Designing an antibody against excinuclease ABC subunit C

The target is bacterial excinuclease ABC subunit C, possibly a single domain of it: MKNVHQYYVYILASKIRGTLYIGMTNDLQRRVYEHKMGITKGFTSKYGVNKLIYFETFKDVNEAIEREKRLKKWNRAWKIELFEKNNPSWQDLAKDWYDDILTD

The starting antibody Fv, with heavy (HC) and light (LC) chains each numbered sequentially: VH: EVQLVESGGGLVQPGGSLRLSCAASGFTLSDYQMHWVRQAPGKGLEWVAYIYPYSDDISYADSVKGRFTISADTSKNTAYLQMNSLRAEDTAVYYCARAMPRKSSNPGVNLPQPFAYWGQGTLVTVSS VL: DIQMTQSPSSLSASVGDRVTITCRASQSNIPFLAWYQQKPGKAPKLLIYSAKKLQSGVPSRFSGSRSGTDFTLTISSLQPEDFATYYCQQNFSLPLTFGQGTKVEIK

Backbone model:
């Protein structure tokens, strides 16, 4: 018997028109929390790239892998065109996910 | 008014099967995470499984993986727990629970939530 | 998996007492914890969510707090209807896990 999983390809930003990061995960809430808390040292923690501005969902891990690879190869302008279609103000889509715990 | 009514519990021999139902009213089942939680007599609470019908997101506790199947029938507003290969340690009161509303502008994202509404429970006894 | 360890396993207190129950997570960085009350023969009832937030309809004598991996449920002035078993639950990472429970008995 199989568990049904969802996979996510996502884009983080440091701020409006700031630095972008593309990732993939099967647990978007936990992964975005980890980026916001700086739990894993690296690019996103060093440059404050922790606002979720875009994501796509998949049932098939291979489709998610291919999408992530494709987005990582896109130039910056194409990435921006992609997410600004529905998020022109670069709003943090996860701003309400953690209640007020992050602000303390 | 939100209500959850479990049914389908009873006495079964080890290796047997039961199907539990959780009939929901007062809300649209597909909009919420639905959970099964069990409590062995005199013991604490154990999370068993959940389904988010909107996105068909499903997960199980390790103790029941491969034996139990959670599902939902949105036309009947009912969640189900098919329990196969039952063991004595599966003896418990089984509750269905509905999570709190999601706090997200993106309804396709599954965020674990605490359990605001619970049914009355249905007893499953697995005994030789 | 994240284990939740509650203490004490039981306590006796008088009406009017301040009661404190502690739940410790086996891992750090757990932002979401809930507290439930369960009376004999009844389903659990949600009291506190997100460690500190009071569920609608729950008396203000109940409160929750967090310090590192330690979470605390406080009843500021115990009432006769507060005789019950209390459970914590982390609801951040699968599998969702409960503490073992704390039975509150009134003297």
């Amino acid at each position: 018997m199989k568990n049904v999983h969802q996979y996510y390809v996502y884009i983080l930003a440091s701020k409006i028109r700031g630095t972008l990061y593309i990732g993939m995960t099967n647990d978007l809430q936990r992964r975005v929390y980890e980026h916001k808390m700086g739990i894993t040292k690296g690019f996103t923690s060093k440059y404050g790239v922790n606002k979720l501005i875009y994501f796509e969902t998949f049932k098939d891990v291979n489709e998610a892998i291919e999408r992530e690879k494709r987005l990582k190869k896109w130039n910056r302008a194409w990435k921006i065109e992609l997410f600004e279609k529905n998020n022109p103000s670069w709003q943090d889509l996860a701003k309400d996910w953690y209640d007020d715990i992050l602000t303390d | 008014e939100v209500q959850l009514v479990e049914s389908g519990g009873g006495l079964v021999q080890p290796g047997g099967s039961l199907r539990l139902s959780c009939a929901a009213s007062g809300f649209t089942l597909s909009d919420y995470q639905m959970h099964w939680v069990r409590q062995a007599p005199g013991k604490g609470l154990e999370w068993v499984a959940y389904i988010y019908p909107y996105s068909d997101d499903i997960s199980y506790a390790d103790s029941v993986k491969g034996r139990f199947t959670i599902s939902a029938d949105t036309s009947k507003n009912t969640a189900y727990l098919q329990m196969n290969s039952l063991r004595a340690e599966d003896t418990a009161v089984y509750y269905c629970a509905r999570a709190m509303p999601r706090k997200s502008s993106n309804p396709g994202v599954n965020l674990p939530q605490p359990f605001a509404y619970w049914g009355q429970g249905t007893l499953v006894t697995v005994s030789s | 998996d994240i284990q939740m360890t509650q203490s004490p396993s039981s306590l006796s207190a008088s009406v009017g007492d301040r009661v404190t129950i502690t739940c410790r997570a086996s891992q750090s960085n757990i932002p979401f914890l809930a507290w439930y009350q369960q009376k004999p023969g009844k389903a659990p009832k949600l009291l506190i969510y997100s460690a500190k937030k009071l569920q609608s309809g729950v008396p203000s004598r109940f409160s929750g707090s967090r310090s590192g991996t330690d979470f605390t449920l406080t009843i500021s002035s115990l009432q006769p209807e507060d005789f019950a078993t209390y459970y914590c639950q982390q609801n951040f990472s699968l599998p969702l896990t409960f503490g073992q429970g704390t039975k509150v008995e009134i003297k």

All structures and binding effects described here are computed predictions, not experimental measurements.

1. The first design combines HC L111W and F115L in CDR-H3 with LC F92W in CDR-L3. HC L111 rests against target Q29 and W97, HC F115 has no steady target contact, and LC F92 lies against target Q29, R30 and Y33. Predicted affinity increases, and this becomes the current lead. The pose shifts, with HC W111 keeping the leucine's partners while LC W92 adds packing with target Y98 and a backbone hydrogen bond to R30. The broader rings may cover this helical surface better, though no single edit can take the credit.

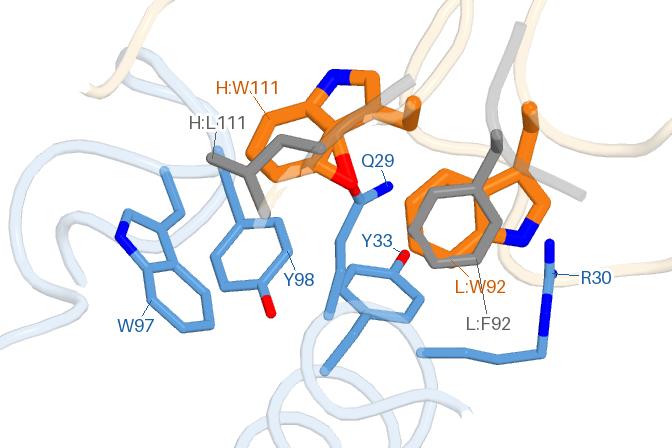
LC F92W and HC L111W beside target Q29, R30, Y33, W97 and Y98, with old side chains in gray, new ones in orange and target residues in blue. Each close-up shows one of several predicted models, with close polar atoms joined by dashes; the text follows the consensus of the predictions, so the two can differ.

2. Next come HC K103H and V109N with LC S50F and S93R. Target D99 forms a salt bridge with HC K103 and a hydrogen bond with LC S50, while HC V109 and LC S93 only graze target Q29 and R30, respectively. Predicted affinity decreases sharply. No reliable pose emerges, so the cause is uncertain, but a mostly neutral histidine and a phenylalanine would be poor partners for the aspartate.

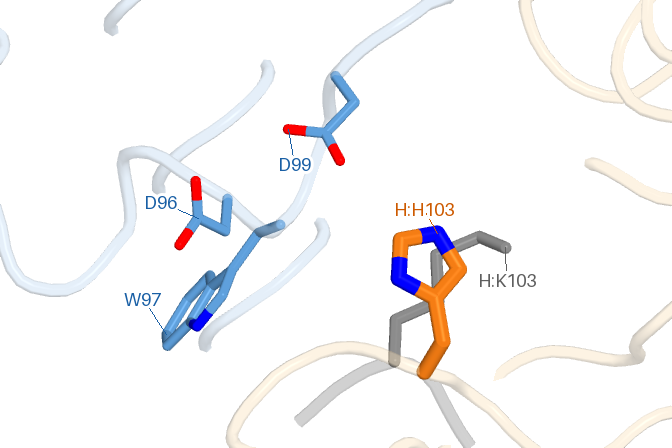
HC K103H near target D96, W97 and D99.

3. This design pairs HC K103V and N106I with LC F32W. HC K103 supplies the salt bridge to target D99, HC N106 has no consistent partner, and LC F32, in CDR-L1, sits against target Y98. The result is a large decrease in predicted affinity, with no trustworthy pose. Either the lost charge or the larger ring could be responsible.

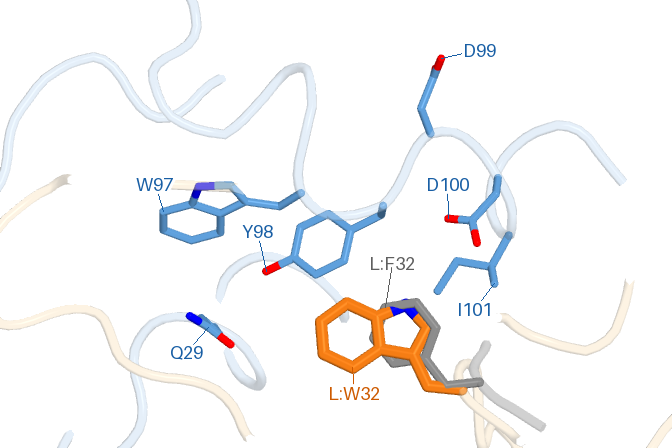
LC F32W among target Q29, W97, Y98 and I101.

4. LC F32W is now tried alone, enlarging the ring that meets target Y98. Predicted affinity decreases steeply, and the complex cannot be placed with confidence. This edit is therefore enough to cause a loss like that of design 3, perhaps because the site fits phenylalanine too closely to accept an indole.

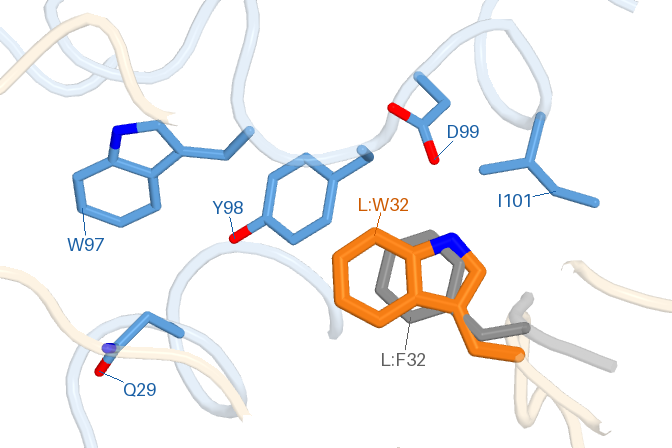
LC F32W with target Q29, W97, Y98, D99 and I101.

5. HC S55T adds a methyl group to a CDR-H2 serine that just brushes target V4. Predicted affinity is essentially unchanged, and the current lead stays. The threonine makes no steady target contact, so in this pose the methyl seems to have nothing to work with.

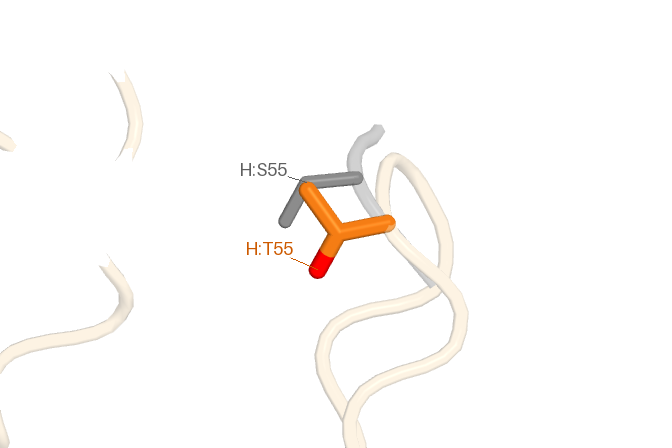
HC S55T, with no target residue close enough to draw.

6. HC S59T and G108F go in with LC S50Q and L94F. HC G108 makes a backbone hydrogen bond to target Y8, LC S50 hydrogen bonds to target D99, and the other two have no steady contacts. A large decrease in predicted affinity follows. With no dependable pose, the contacts cannot show which edit is at fault.

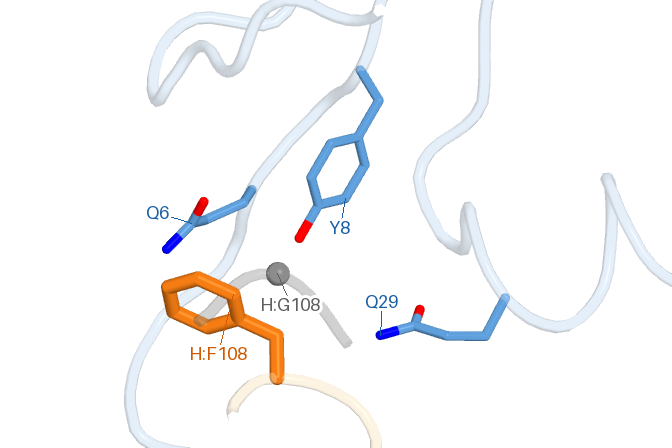
HC G108F near target Q6, Y8 and Q29.

7. LC F32Y adds just a hydroxyl to the ring that lies against target Y98. Predicted affinity decreases clearly, though less than with tryptophan, and the pose is again uncertain. The hydroxyl may lack room or a hydrogen bond partner, which would fit a snug, nonpolar site.

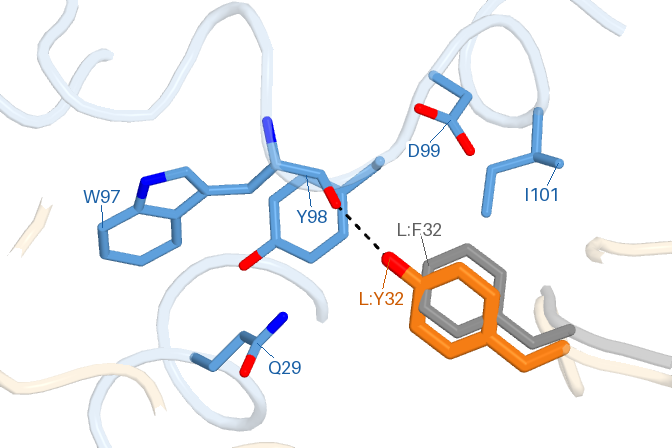
LC F32Y with target Q29, W97, Y98, D99 and I101.

8. Here LC F32Y is joined by LC P31V and HC S59D. LC F32 touches target Y98, LC P31 nestles against target Y33 and I101, and HC S59 has no regular contact. Predicted affinity decreases heavily, leaving no credible pose. The added edits fail to rescue the tyrosine, and removing the proline may also loosen CDR-L1.

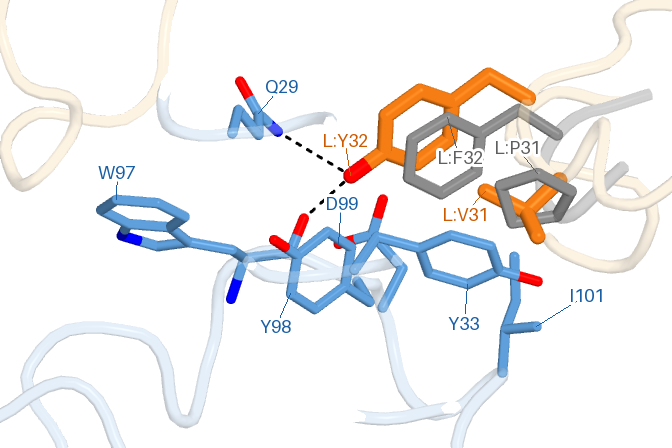
LC F32Y and P31V near target Y33, Y98 and I101.

9. This design carries HC S55T, D57I and P112N plus LC N29F. HC S55 and D57 skim target V4, with D57 also near target N3, and HC P112 has no steady contact. LC N29 touches target I39 and makes a backbone hydrogen bond to Y33. Predicted affinity increases greatly, and all four edits enter the current lead. In a shifted pose, HC T55 and I57 press against target Q6, T55 gains a backbone hydrogen bond to target K59, and HC N112 gains one to target Q29. LC F29 keeps the contact with target I39. The unedited HC I58 now pairs backbone to backbone with target V4, and HC Y60 reaches target M1, although LC S50 lets go of target D99. A firmer grip on the target's N-terminal segment plausibly explains the gain. Since HC S55T did nothing alone, any benefit from it probably depends on the other edits.

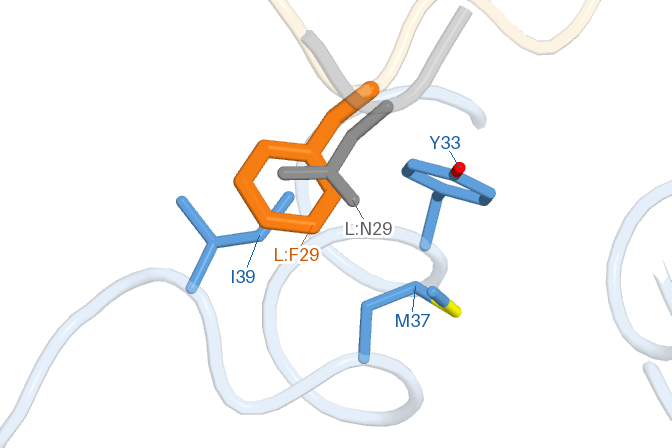
LC N29F beside target Y33, M37 and I39.

10. The edits are HC P53A, I57T and N110P with LC F29G. HC P53 has no steady contact, HC I57 leans on target Q6, HC N110 makes a backbone hydrogen bond to target Y8, and LC F29 covers target I39. Predicted affinity decreases. HC T57 still reaches target Q6 and adds H5, but HC P110 loses the bond to Y8 and LC G29 leaves I39. The bond from HC N112 to target Q29 also disappears. These losses likely outweigh small gains elsewhere.

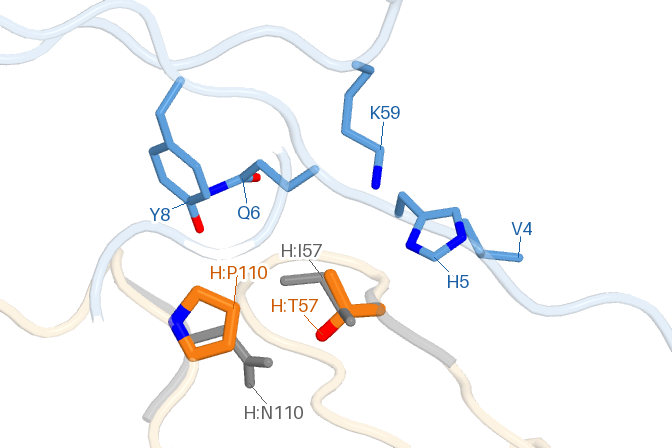
HC I57T and N110P near target V4, H5, Q6, Y8 and K59.

11. HC G108L puts a side chain on a CDR-H3 glycine that now makes a backbone hydrogen bond to target Q6. Predicted affinity increases, making this the current lead. The leucine keeps that bond, adds another to target Y8 and settles against target T57. It appears to fill spare room beside the target's strands, and may also steady the loop, since leucine is less flexible than glycine.

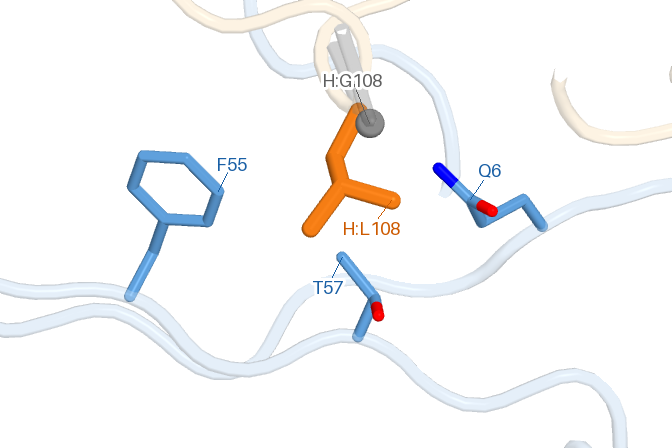
HC G108L beside target Q6, F55 and T57.

12. HC D56A, I58N, N110S and W111Y are tried together. D56 grazes target V4 and K59, I58 pairs with and packs against target V4, N110 bonds to target Y8, and W111 spans target Q29 and W97. Predicted affinity decreases substantially. The pose moves, and HC Y111 trades target W97 for a hydrogen bond to D27. HC A56 finds target M1, but HC N58 and S110 make only glancing contacts, and HC T55 and I57 leave target Q6. The likely cost is the unravelling of the CDR-H2 grip.

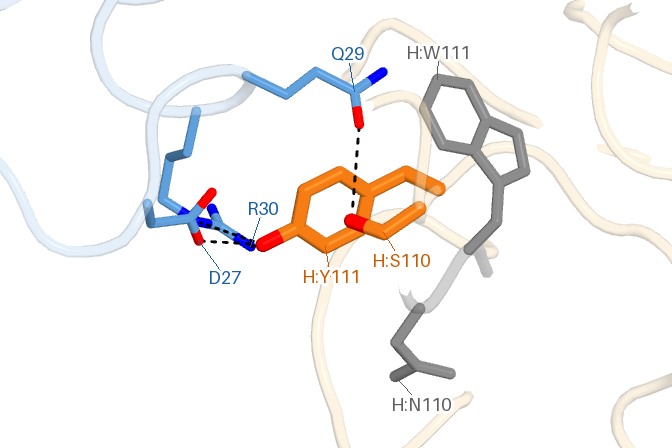
HC W111Y and N110S near target D27, Q29 and R30, with the old binder overlaid on the new pose.

13. This design combines HC D56Y and N112Y with LC P31L. HC D56 lightly touches target V4 and K59, HC N112 has its backbone hydrogen bond to target Q29, and LC P31 sits between target Y33 and I101. There is a steep decrease in predicted affinity. HC Y56 adds nothing, HC Y112 bonds to target D27 instead of Q29, and LC L31 keeps only target I101. HC N106 also loses target F55. The larger side chains may disturb the loops, though new contacts appear too and the size of the drop is not fully explained.

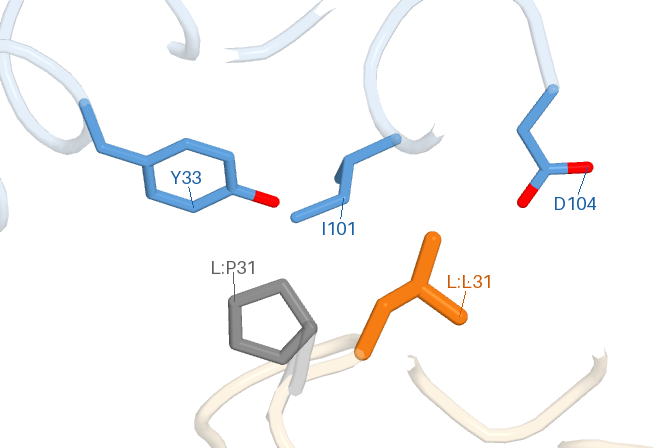
LC P31L near target Y33, I101 and D104.

14. Three CDR-H3 edits follow: HC W111L, N112L and P114A. W111 lies against target Q29 and W97, N112 bonds to target Q29, and P114 has no steady partner. Predicted affinity decreases. Both new leucines preserve the old contacts, but HC L108 slips off target T57 and LC contacts rearrange around target D99 and D100. A subtle change in loop shape is one possible cause.

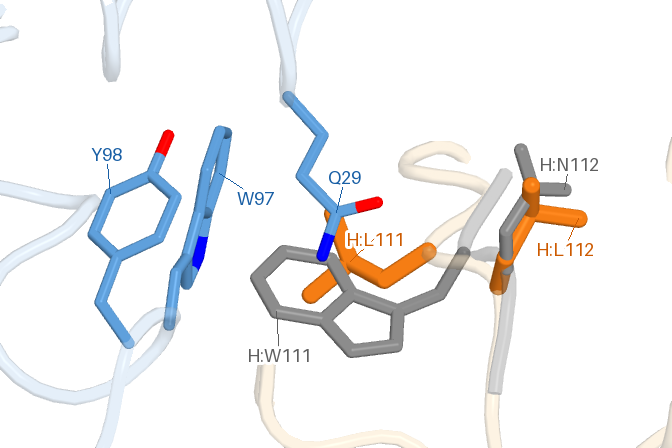
HC W111L and N112L near target Q29, W97 and Y98.

15. HC I58L is combined with LC F29W and F32L. HC I58 holds target V4, LC F29 touches target I39, and LC F32 now contacts target Q29, Y98 and I101. Predicted affinity decreases sharply, and no convincing pose remains. Every replacement is hydrophobic, so shape probably matters as well as oiliness. LC position 32 is a suspect given its history, but is not isolated here.

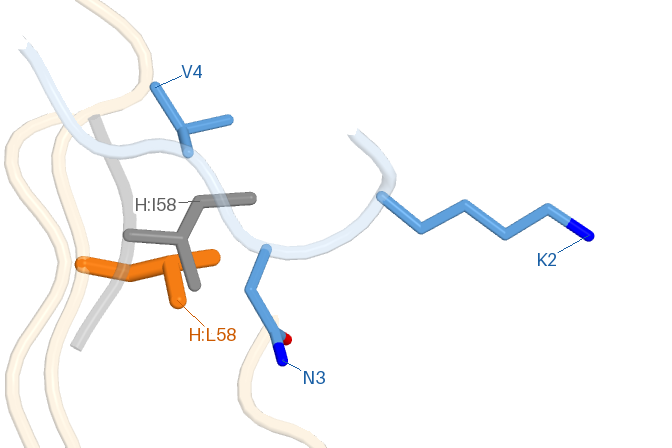
HC I58L beside target K2, N3 and V4.

16. HC W111L alone restores the original leucine at the position facing target Q29 and W97. Predicted affinity holds about level, and the current lead is kept. Leucine reaches both partners, while nearby gains and losses seem to cancel. Tryptophan thus looks dispensable in this background, and the decrease in design 14 probably involves HC N112L or P114A.

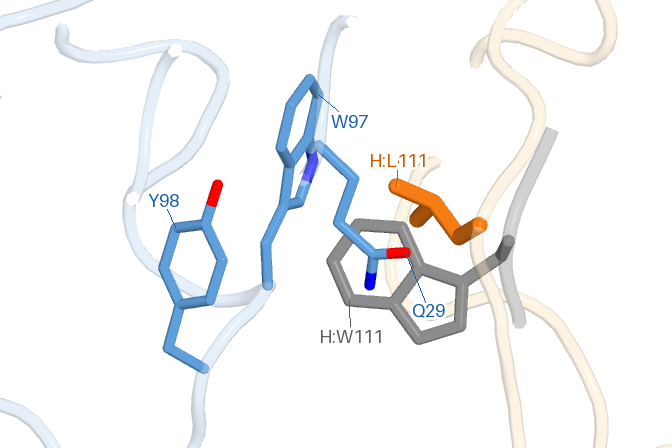
HC W111L near target Q29, W97 and Y98.

17. This design makes HC T55L, N110L and W111M. T55 touches target Q6 and bonds to K59, N110 bonds to target Y8, and W111 meets target Q29 and W97. Predicted affinity decreases by a wide margin. In a shifted pose, HC M111 keeps both partners, HC L110 packs against target Y8, L28, F55 and W97, and HC L55 moves to target F55 and T57. However, HC I58 loses target V4 and HC Y60 loses target M1. The extra hydrophobic contact apparently cannot replace the original hold on the N-terminus.

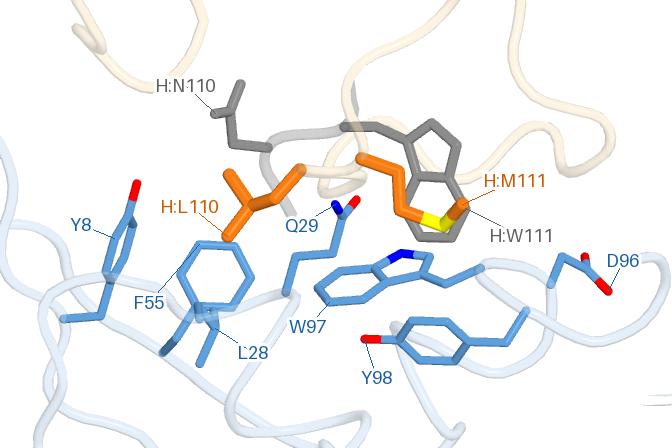
HC N110L and W111M near target Y8, L28, Q29, F55 and W97, with the old binder overlaid on the new pose.

The best overall is design 11, with a confidently modelled interface and far higher predicted affinity than the start. It carries HC S55T, D57I, G108L, L111W, P112N and F115L, plus LC N29F and F92W.

Its sequence is: VH: EVQLVESGGGLVQPGGSLRLSCAASGFTLSDYQMHWVRQAPGKGLEWVAYIYPYTDIISYADSVKGRFTISADTSKNTAYLQMNSLRAEDTAVYYCARAMPRKSSNPLVNWNQPLAYWGQGTLVTVSS VL: DIQMTQSPSSLSASVGDRVTITCRASQSFIPFLAWYQQKPGKAPKLLIYSAKKLQSGVPSRFSGSRSGTDFTLTISSLQPEDFATYYCQQNWSLPLTFGQGTKVEIK

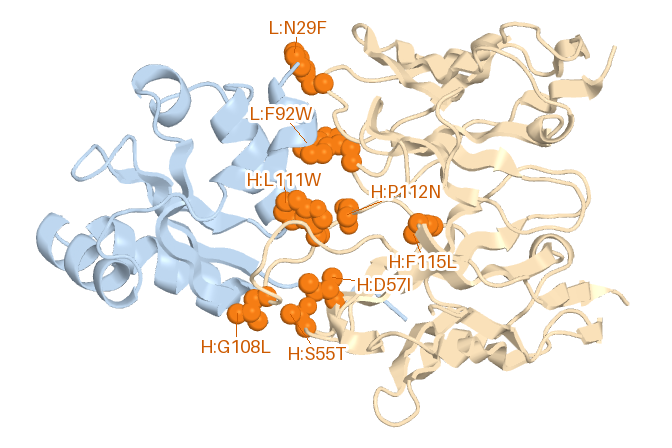
The final complex, with the target in pale blue, the binder in pale orange and side chains that differ from the start as orange spheres.

The predictions favor a binder that holds the target's N-terminal segment, strands and helices together. At the N-terminus, they favor threonine at HC 55 and isoleucine at HC 57 against target Q6, with HC I58 paired to target V4 and HC Y60 beside M1. Along the strands, leucine at HC 108 is the one improvement traced to a single edit. Asparagines at HC 110 and 112 accompany it, making backbone hydrogen bonds to target Y8 and Q29. HC 111 suits a hydrophobic side chain against target Q29 and W97, with leucine and tryptophan doing about equally well.

On the helical side, the favored set is LC F32 against target Y98 and I101, LC P31 against Y33 and I101, LC W92 against R30 and Y33, and LC F29 on the nearby loop residue I39. The clearest thing to avoid is tryptophan or tyrosine at LC 32. Replacing HC K103, N110 or I58, or LC P31 or S50, also looks risky, though these were only changed in combinations. New packing that comes at the expense of the backbone pairing with target V4 is predicted to be a poor trade.